# Editing a helical minibinder against an IclR-type helix-turn-helix protein

How does a binder grip a surface that offers few large side chains to hold? This site, on an HTH IclR-type domain-containing protein from Actinomycetota, is rich in glycine, alanine and serine, with methionine, proline, leucine and a few aromatic and basic residues among them. A partner has to cover nonpolar surface while also accommodating exposed backbone, hydroxyl groups and positive charge.

Target sequence: MDISAERRYAEEAGVVLAGMGMPLAYGKLLGWLLICTPAAQSGAELSTALGLSKGSVSAGLRTLESSGLVRRVAMPGRRGSFYEMTPDAMTQAAGSEKFTLFRELMDRGLEVIGGEQAPGADRLRTTRDFYAFIEAEMPKLIDRFRTEQRGRSDG

Starting binder: MSEREIAAEYLKKLIKILENSNGDDSVLLDVAEELLKIADEFKDSDDEDLKEFVKSAKALAKYIASSGSPNRFKNMKFLLKFYVEVLED

Predicted structure:
Amino acid sequence: MDISAERRYAEEAGVVLAGMGMPLAYGKLLGWLLICTPAAQSGAELSTALGLSKGSVSAGLRTLESSGLVRRVAMPGRRGSFYEMTPDAMTQAAGSEKFTLFRELMDRGLEVIGGEQAPGADRLRTTRDFYAFIEAEMPKLIDRFRTEQRGRSDG
Amino acid sequence: MSEREIAAEYLKKLIKILENSNGDDSVLLDVAEELLKIADEFKDSDDEDLKEFVKSAKALAKYIASSGSPNRFKNMKFLLKFYVEVLED
């Protein structure tokens, strides 16, 4: 079997994201879309490139699209759906809902023990405050990054 | 029933167990153990989707056992539902 460097990279991305609890096919799709040429790929092209079933591609693209990492794009003169990495996908992933979910988990823990002033609440408040801080600050950091990127393009 | 249908039925049972819980750690660990048994049953399959499932299941079980992440319940449900959809397609 002849395996290209691009396909090996997609396999590696699959393993990395699987270590974070994601399905292997999801990570393979993300890895391929990071490096593929042309940037927009159809489901059939992804299936062929990665040796994934149409079902795996469809399920993975649906999830990647709903998380904002991948977007549908129109290809003039071509029928069907095409997908590419969302511009700034990695900065969008950095501002992801996981920090919100962690903060919410801490909030629910505080409810269980009787509120902000309950005995033993300090560790929950501290952890909640950290994620709340990141949640509030990450958009500002991303905006600053984008502004700096735009400045470079203008120059 | 095909291998894919049998596997999908096993995964649906695990999803039901998770949905009847609130992400309790003992339930997550029990489901992870059952997931590994299912993966072992299909480890020699020639079906490409089942091969991917087996690899993903092993990685997820390791993640569940080694991680303190609050996302473990969400990720378990996601992987199970992902492969039910794939295997039933």
């Amino acid at each position: 079997m002849d395996i290209s460097a691009e396909r090996r990279y997609a396999e590696e991305a699959g393993v990395v994201l699987a270590g974070m609890g994601m399905p292997l096919a999801y990570g393979k799709l993300l890895g391929w879309l990071l490096i593929c040429t042309p940037a927009a790929q159809s489901g059939a092209e992804l299936s062929t490139a990665l040796g994934l079933s149409k079902g795996s591609v469809s399920a993975g693209l649906r999830t990647l699209e709903s998380s904002g990492l991948v977007r549908r794009v129109a290809m003039p003169g071509r029928r069907g759906s095409f997908y590419e990495m969302t511009p700034d996908a990695m900065t969008q992933a950095a501002g992801s809902e996981k920090f919100t979910l962690f903060r919410e988990l801490m909030d629910r823990g505080l409810e269980v023990i009787g509120g902000e002033q309950a005995p033993g609440a300090d560790r929950l408040r501290t952890t909640r405050d950290f994620y709340a801080f990141i949640e509030a600050e990450m958009p500002k950091l991303i905006d600053r990054f984008r502004t700096e990127q735009r400045g470079r393009s203008d120059g | 029933m095909s291998e894919r249908e049998i596997a999908a039925e096993y995964l649906k049972k695990l999803i039901k167990i998770l949905e009847n819980s609130n992400g309790d750690d003992s339930v997550l660990l029990d489901v992870a153990e059952e997931l590994l048994k299912i993966a072992d049953e299909f480890k020699d399959s020639d079906d490409e989707d089942l091969k991917e499932f087996v690899k993903s299941a092993k990685a997820l079980a390791k993640y569940i056992a080694s991680s303190g992440s609050p996302n473990r319940f969400k990720n378990m449900k996601f992987l199970l539902k992902f492969y039910v959809e794939v295997l039933e397609d």

All structures and binding changes here were computed with a model, and none was measured.

The starting binder engaged the target through helices 3 and 4. On helix 3, its D49 hydrogen-bonded to target S53 and S56, its E52 paired with target K28, and its own S56 bonded to the backbone of target L24. On helix 4, binder N75 bonded to the backbone of target M20, binder F78, L79 and F82 gathered around target P23, and binder E85 formed a salt bridge with target R62. Every edit below was made on the binder.

## Candidate 1: A7->V

A7->V was predicted to be advantageous relative to the starting design. Position 7 lay in helix 1, and neither alanine nor valine kept up any contact with the target. The extra methyl groups may have affected the binder's own packing, but the contacts did not explain the gain. This candidate became the running best.

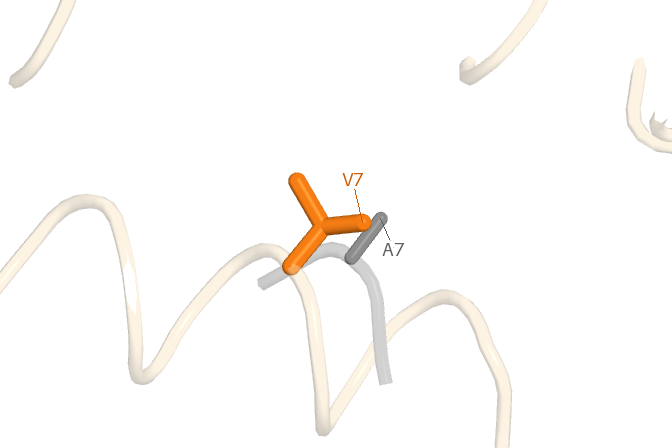
A7->V, with no target residue near enough to draw; close-ups show the old side chain in gray, the new one in orange and any target residues in blue. Only one of the repeated predictions is pictured each time, with dashes for its possible hydrogen bonds; some don't hold up in repeat predictions, and the text doesn't count them.

## Candidate 2: E52->Q

With E52->Q, computed binding went down. The helix 3 glutamate had formed a salt bridge with target K28, whereas the similarly sized but neutral glutamine rested against target L52. Binder Y83 also lost the contact it had with target P23 in the running best. Either loss could have mattered in this sequence background, and E52 stayed.

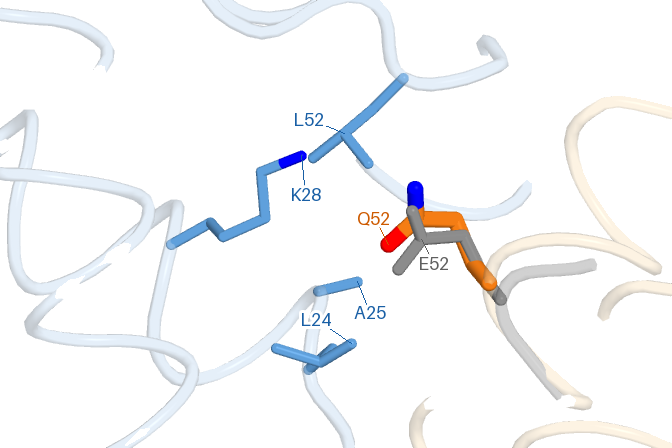
E52->Q beside target L24, A25, K28 and L52.

## Candidate 3: A59->I/Y63->L/F78->Y/E85->A

The combination A59->I/Y63->L/F78->Y/E85->A was predicted to be severely damaging. On helix 3, binder A59 had touched target A18, and binder Y63 had covered target G19, M20 and G21. On helix 4, F78 had met target M22, P23, Y26 and T63, while E85 had touched target A59 and paired with target R62.

The variant could not be placed reliably, so its contacts were unknown. Crowding, reduced aromatic coverage, a buried hydroxyl and a missing charge were all possible causes. None of the edits was kept.

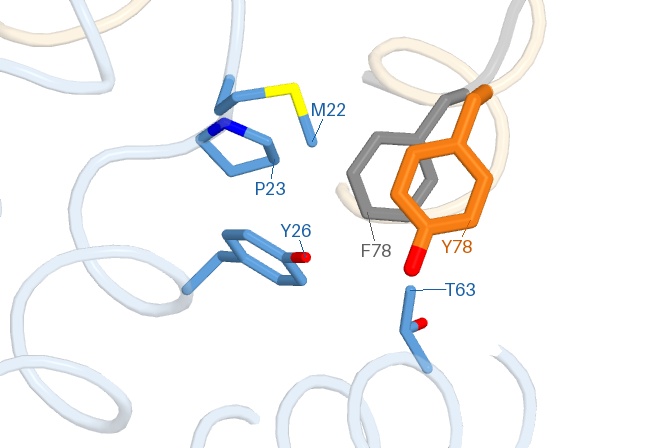
F78->Y, with the variant overlaid on the earlier pose, near target M22, P23, Y26 and T63.

## Candidate 4: M76->V

The modelled interface deteriorated with M76->V. Neither residue at this helix 4 position engaged the target consistently, yet binder A59 lost target A18, binder F78 lost target Y26, and binder K55 came close to the like charge of target K28. A short, beta-branched valine may have changed how the helices sat together. Methionine was retained.

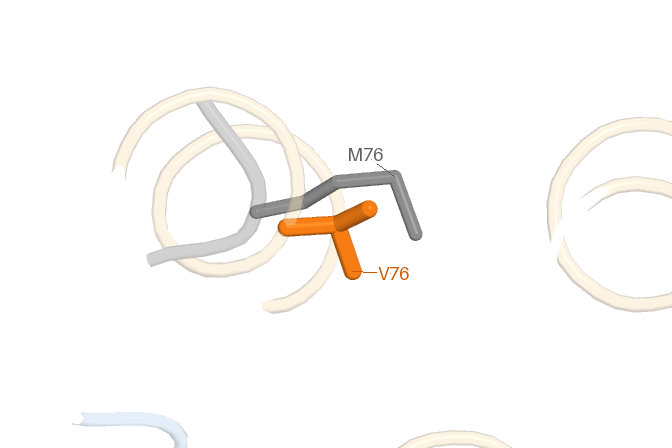
M76->V, with no target residue close enough to show.

## Candidate 5: D89->S

D89->S was expected to enhance affinity. The C-terminal aspartate had no lasting target partner, and serine only grazed target G55. So faint a contact was a thin explanation, although removing a negative charge from the chain end may have contributed. S89 joined V7 in the running best.

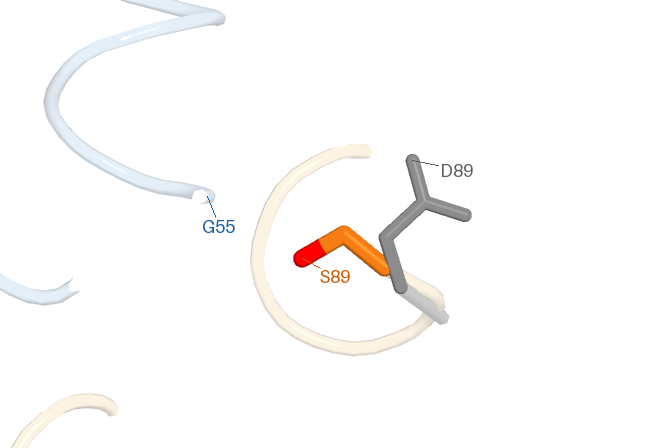
D89->S next to target G55.

## Candidate 6: L60->I

L60->I was predicted to be tolerated, with no clear gain or loss. Both isomers lay against target G21 from helix 3, suggesting that this contact was insensitive to where the side chain branched. The running best kept leucine.

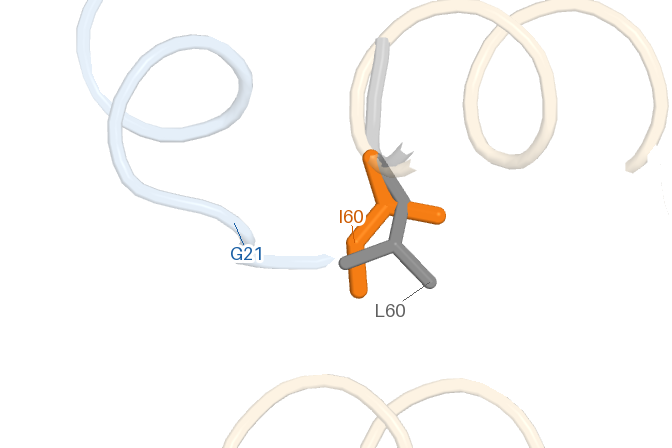
L60->I opposite target G21.

## Candidate 7: N71->F

Computed binding stayed about level after N71->F. This helix 4 edit exchanged a small amide for an aromatic ring, but neither found a regular partner on the target, so the added nonpolar surface apparently went unused. The candidate was set aside.

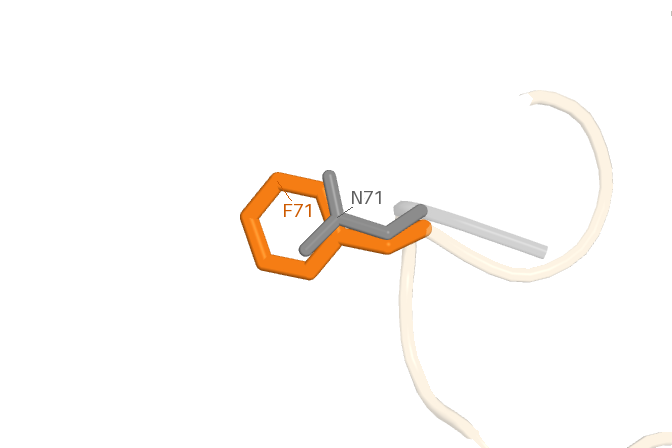
N71->F, with no target residue within drawing distance.

## Candidate 8: N75->S

N75->S was predicted to be harmful. From helix 4, asparagine had hydrogen-bonded to the backbone of target M20 and touched target G21. Serine kept the G21 contact but lost the bond, probably because it was too short to reach. Binder A59 and L79 also parted from target A18 and P23, respectively, suggesting that the bond helped seat the binder. N75 stayed.

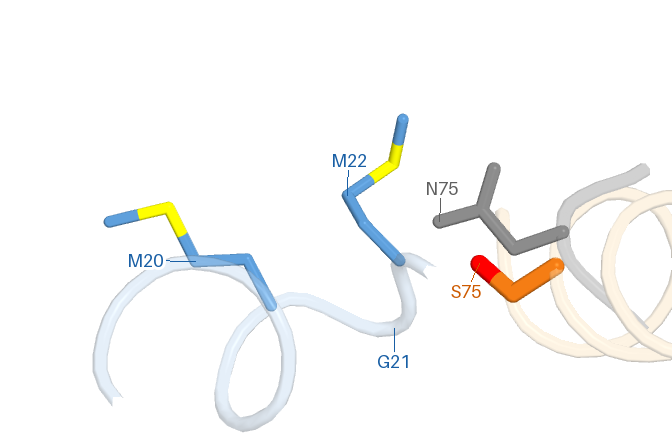
N75->S alongside target M20, G21 and M22.

## Candidate 9: F78->L

The modelled interface fared about the same with F78->L. Leucine preserved the contacts from helix 4 to target M22, P23 and T63 while giving up target Y26. An aliphatic side chain thus seemed sufficient for this largely nonpolar patch. With no gain from the edit, F78 remained.

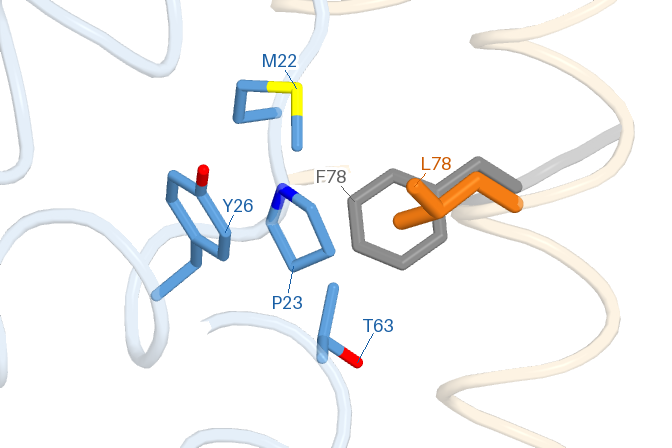
F78->L among target M22, P23, Y26 and T63.

## Candidate 10: A59->V/F78->Y/L79->T/F82->V

Computed binding went down sharply with A59->V/F78->Y/L79->T/F82->V. Binder A59 had adjoined target A18, and the three helix 4 residues had surrounded target P23, with F82 also spanning target A25, A59 and G60.

No dependable bound arrangement emerged. A broad ring can lie close over such small residues, so shrinking it while making its neighbours more polar plausibly weakened the cluster. The individual effects could not be separated, and the set was dropped.

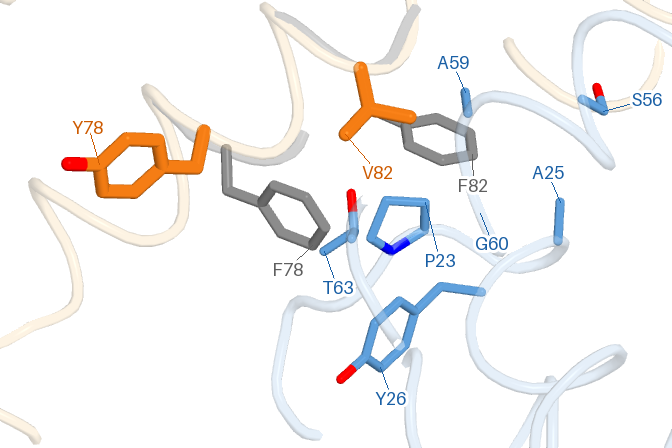
F78->Y/F82->V superimposed on the earlier pose, with target residues including P23, A25, Y26, A59 and G60.

## Candidate 11: F78->W

F78->W was expected to reduce affinity. Tryptophan reached the same target residues as phenylalanine, namely M22, P23, Y26 and T63, but binder L79 and Y83 both lost touch with target P23. Given that leucine had been tolerated, the likely problem was bulk: the indole may have held the rest of helix 4 away. Phenylalanine was kept.

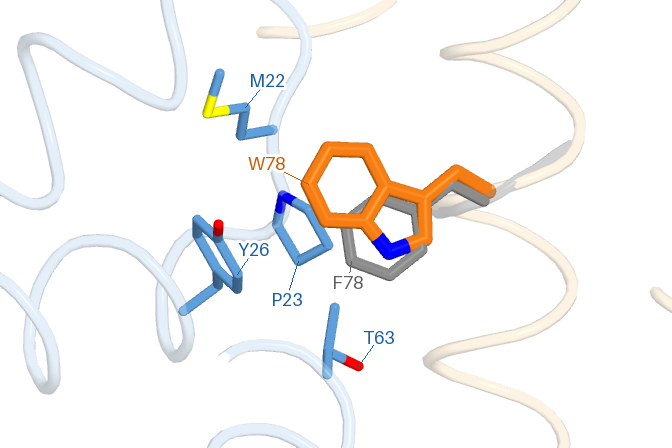
F78->W against target M22, P23, Y26 and T63.

## Candidate 12: N75->P/F78->Y/F82->Y/V86->I

Together, N75->P/F78->Y/F82->Y/V86->I were predicted to be very harmful. Along helix 4, N75 had bonded to the target M20 backbone, both phenylalanines had flanked target P23, and V86 had met target S56.

The model gave no trustworthy placement for the variant. Proline cannot donate a hydrogen bond and tends to disrupt helices, and tyrosine hydroxyls are costly to bury without partners. These remained possible reasons only, and the running best was unchanged.

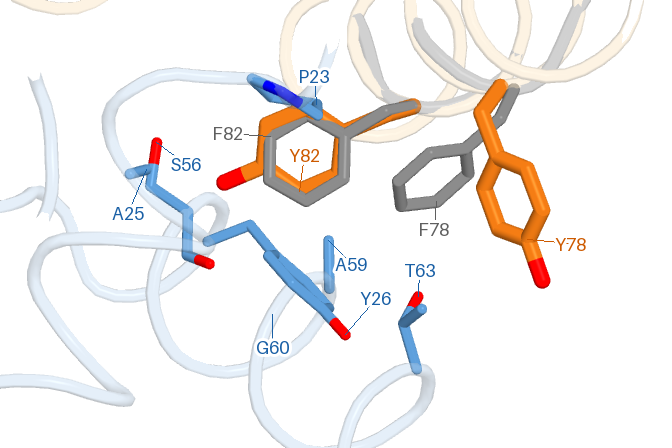
F82->Y/F78->Y laid over the earlier pose, near target P23, A25, Y26, S56, A59, G60 and T63.

## Candidate 13: K55->I/N71->F/K74->E/K77->L

The modelled interface improved with K55->I/N71->F/K74->E/K77->L. On helix 3, I55 leaned on target L24 as lysine had, and binder E52 gained a contact with that leucine. The three helix 4 positions had previously lacked stable target contacts. Now F71 brushed target Y131 and E74 brushed target F102, while L77 still had no partner.

Isoleucine is a natural match for a leucine surface, and removing lysines may have eased repulsion, particularly near target K28. No single edit could be credited, though N71->F alone had made little difference. All four were carried forward.

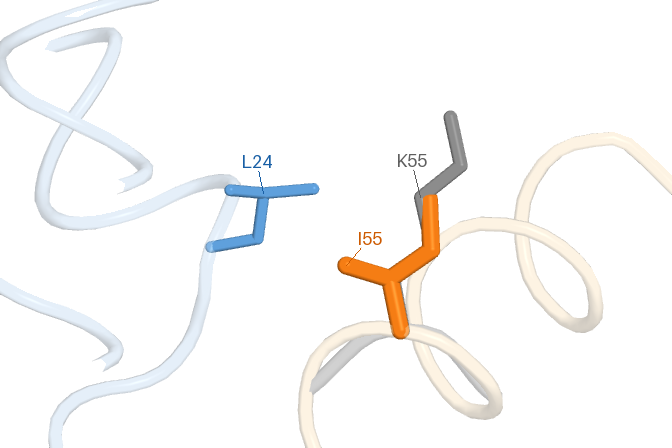
K55->I beside target L24, with the old binder overlaid on the new pose.

## Candidate 14: E52->Q

Applied to the updated running best, E52->Q was predicted to be harmless, though no improvement. Glutamate had rested against target L24 and formed a salt bridge with target K28, whereas glutamine only skimmed both.

The same edit had lowered computed binding in candidate 2, so the value of this charge appeared to depend on context. Perhaps E52 had partly offset nearby binder K55, which was now gone, but that idea was not tested separately. E52 was retained.

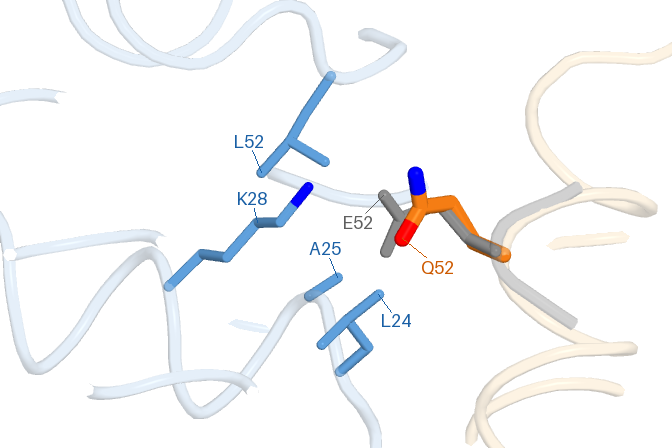
E52->Q with target L24, A25, K28 and L52.

## Candidate 15: L60->A

L60->A left computed binding essentially unchanged. Leucine had sat against target G21, while alanine made only glancing contact with target A18 and G21. Meanwhile, binder Y63 picked up target G19 and binder F82 picked up target Y26, which may have compensated for the smaller helix 3 side chain. The edit was not adopted.

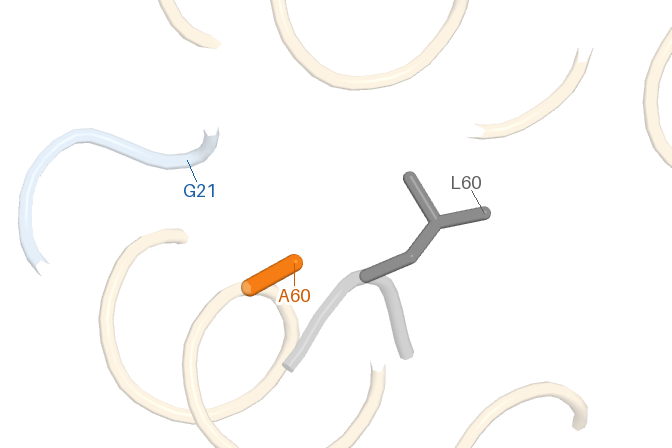
L60->A near target G21.

## Candidate 16: N22->G

N22->G was predicted to be neutral. This loop asparagine had no persistent target contact, and glycine came just within reach of target M106, L124 and T127. Binder F73 and L77 also gained contacts with target M106 and F102, respectively. The contacts did not explain why this wider footprint brought no benefit. N22 stayed.

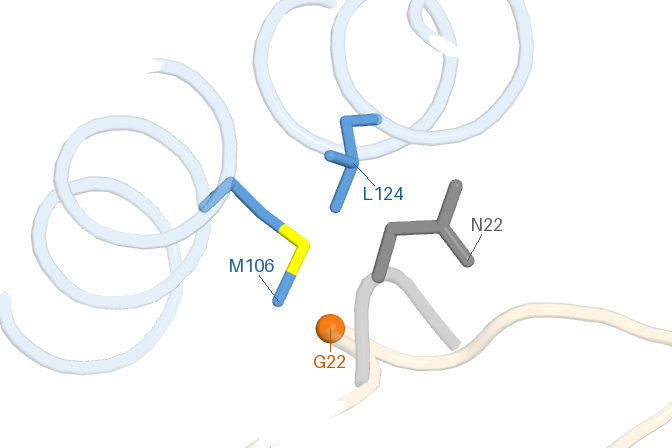
N22->G near target M106 and L124, with the old binder superimposed on the new pose.

## Candidate 17: D49->E/N75->D/L79->R/Y83->H

The modelled interface deteriorated greatly with D49->E/N75->D/L79->R/Y83->H. On helix 3, D49 had hydrogen-bonded to target S53 and S56. On helix 4, N75 had bonded to the target M20 backbone, and L79 and Y83 had bordered target P23.

The variant's position was too uncertain to assign contacts. Introducing charges against the uncharged stretch from target M20 to P23 could have carried a heavy desolvation cost, although the longer acid and the histidine might also have contributed. The set was discarded.

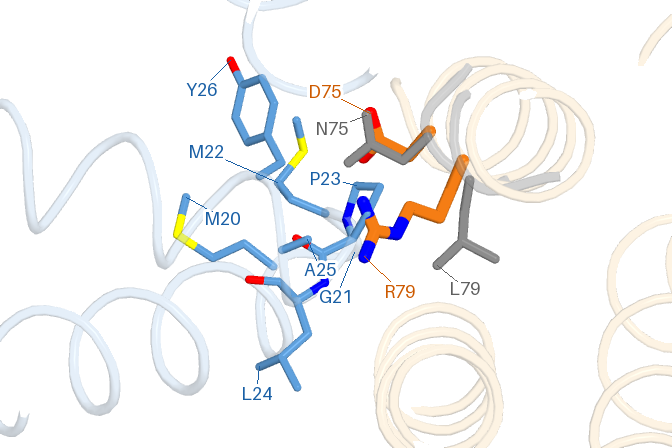
N75->D/L79->R overlaid on the earlier pose, along target M20 through Y26.

## The resulting design and what this target wanted

Candidate 13 was the overall best, carrying A7->V/K55->I/N71->F/K74->E/K77->L/D89->S. Its interface was modelled with confidence, and its predicted binding was far better than that of the starting design.

Final binder: MSEREIVAEYLKKLIKILENSNGDDSVLLDVAEELLKIADEFKDSDDEDLKEFVISAKALAKYIASSGSPFRFENMLFLLKFYVEVLES

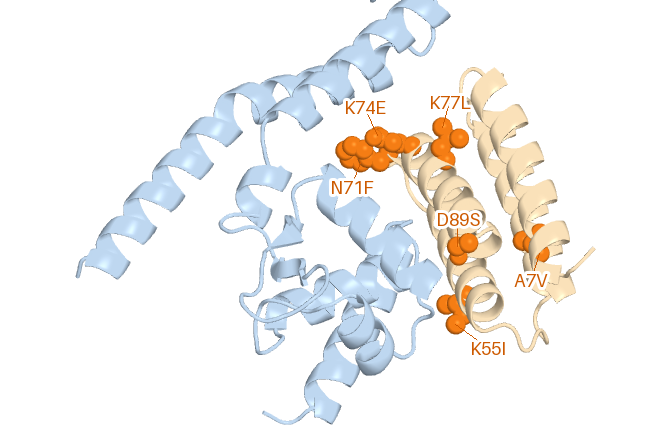
The whole final complex, with the target in pale blue, the binder in pale orange and side chains that differ from the start as orange spheres.

The predictions favored a nonpolar helix 4 face around target P23, supplied by binder F78, L79, F82 and Y83. Position 78 accepted phenylalanine or leucine, and position 75 preferred asparagine, with its bond to the target M20 backbone, over serine. Binder E85 and V86 extended this face to target R62 and S56. Positions 79, 82, 83, 85 and 86 were edited only in groups, so their individual needs remained uncertain.

On helix 3, the favored design kept binder D49 and S56 as short hydrogen-bonding residues, with I55, A59 and Y63 covering target L24, A18 and the M20 to G21 stretch, though none was tested alone. Binder position 60 accepted leucine, isoleucine or alanine, and glutamate at 52 outperformed glutamine only in the earlier background.

The predictions argued against tryptophan at binder position 78, valine at 76, and combined edits that brought polarity, charge or proline into the central face. The computed gains came from edits at the rim or away from the target, with that central face left intact.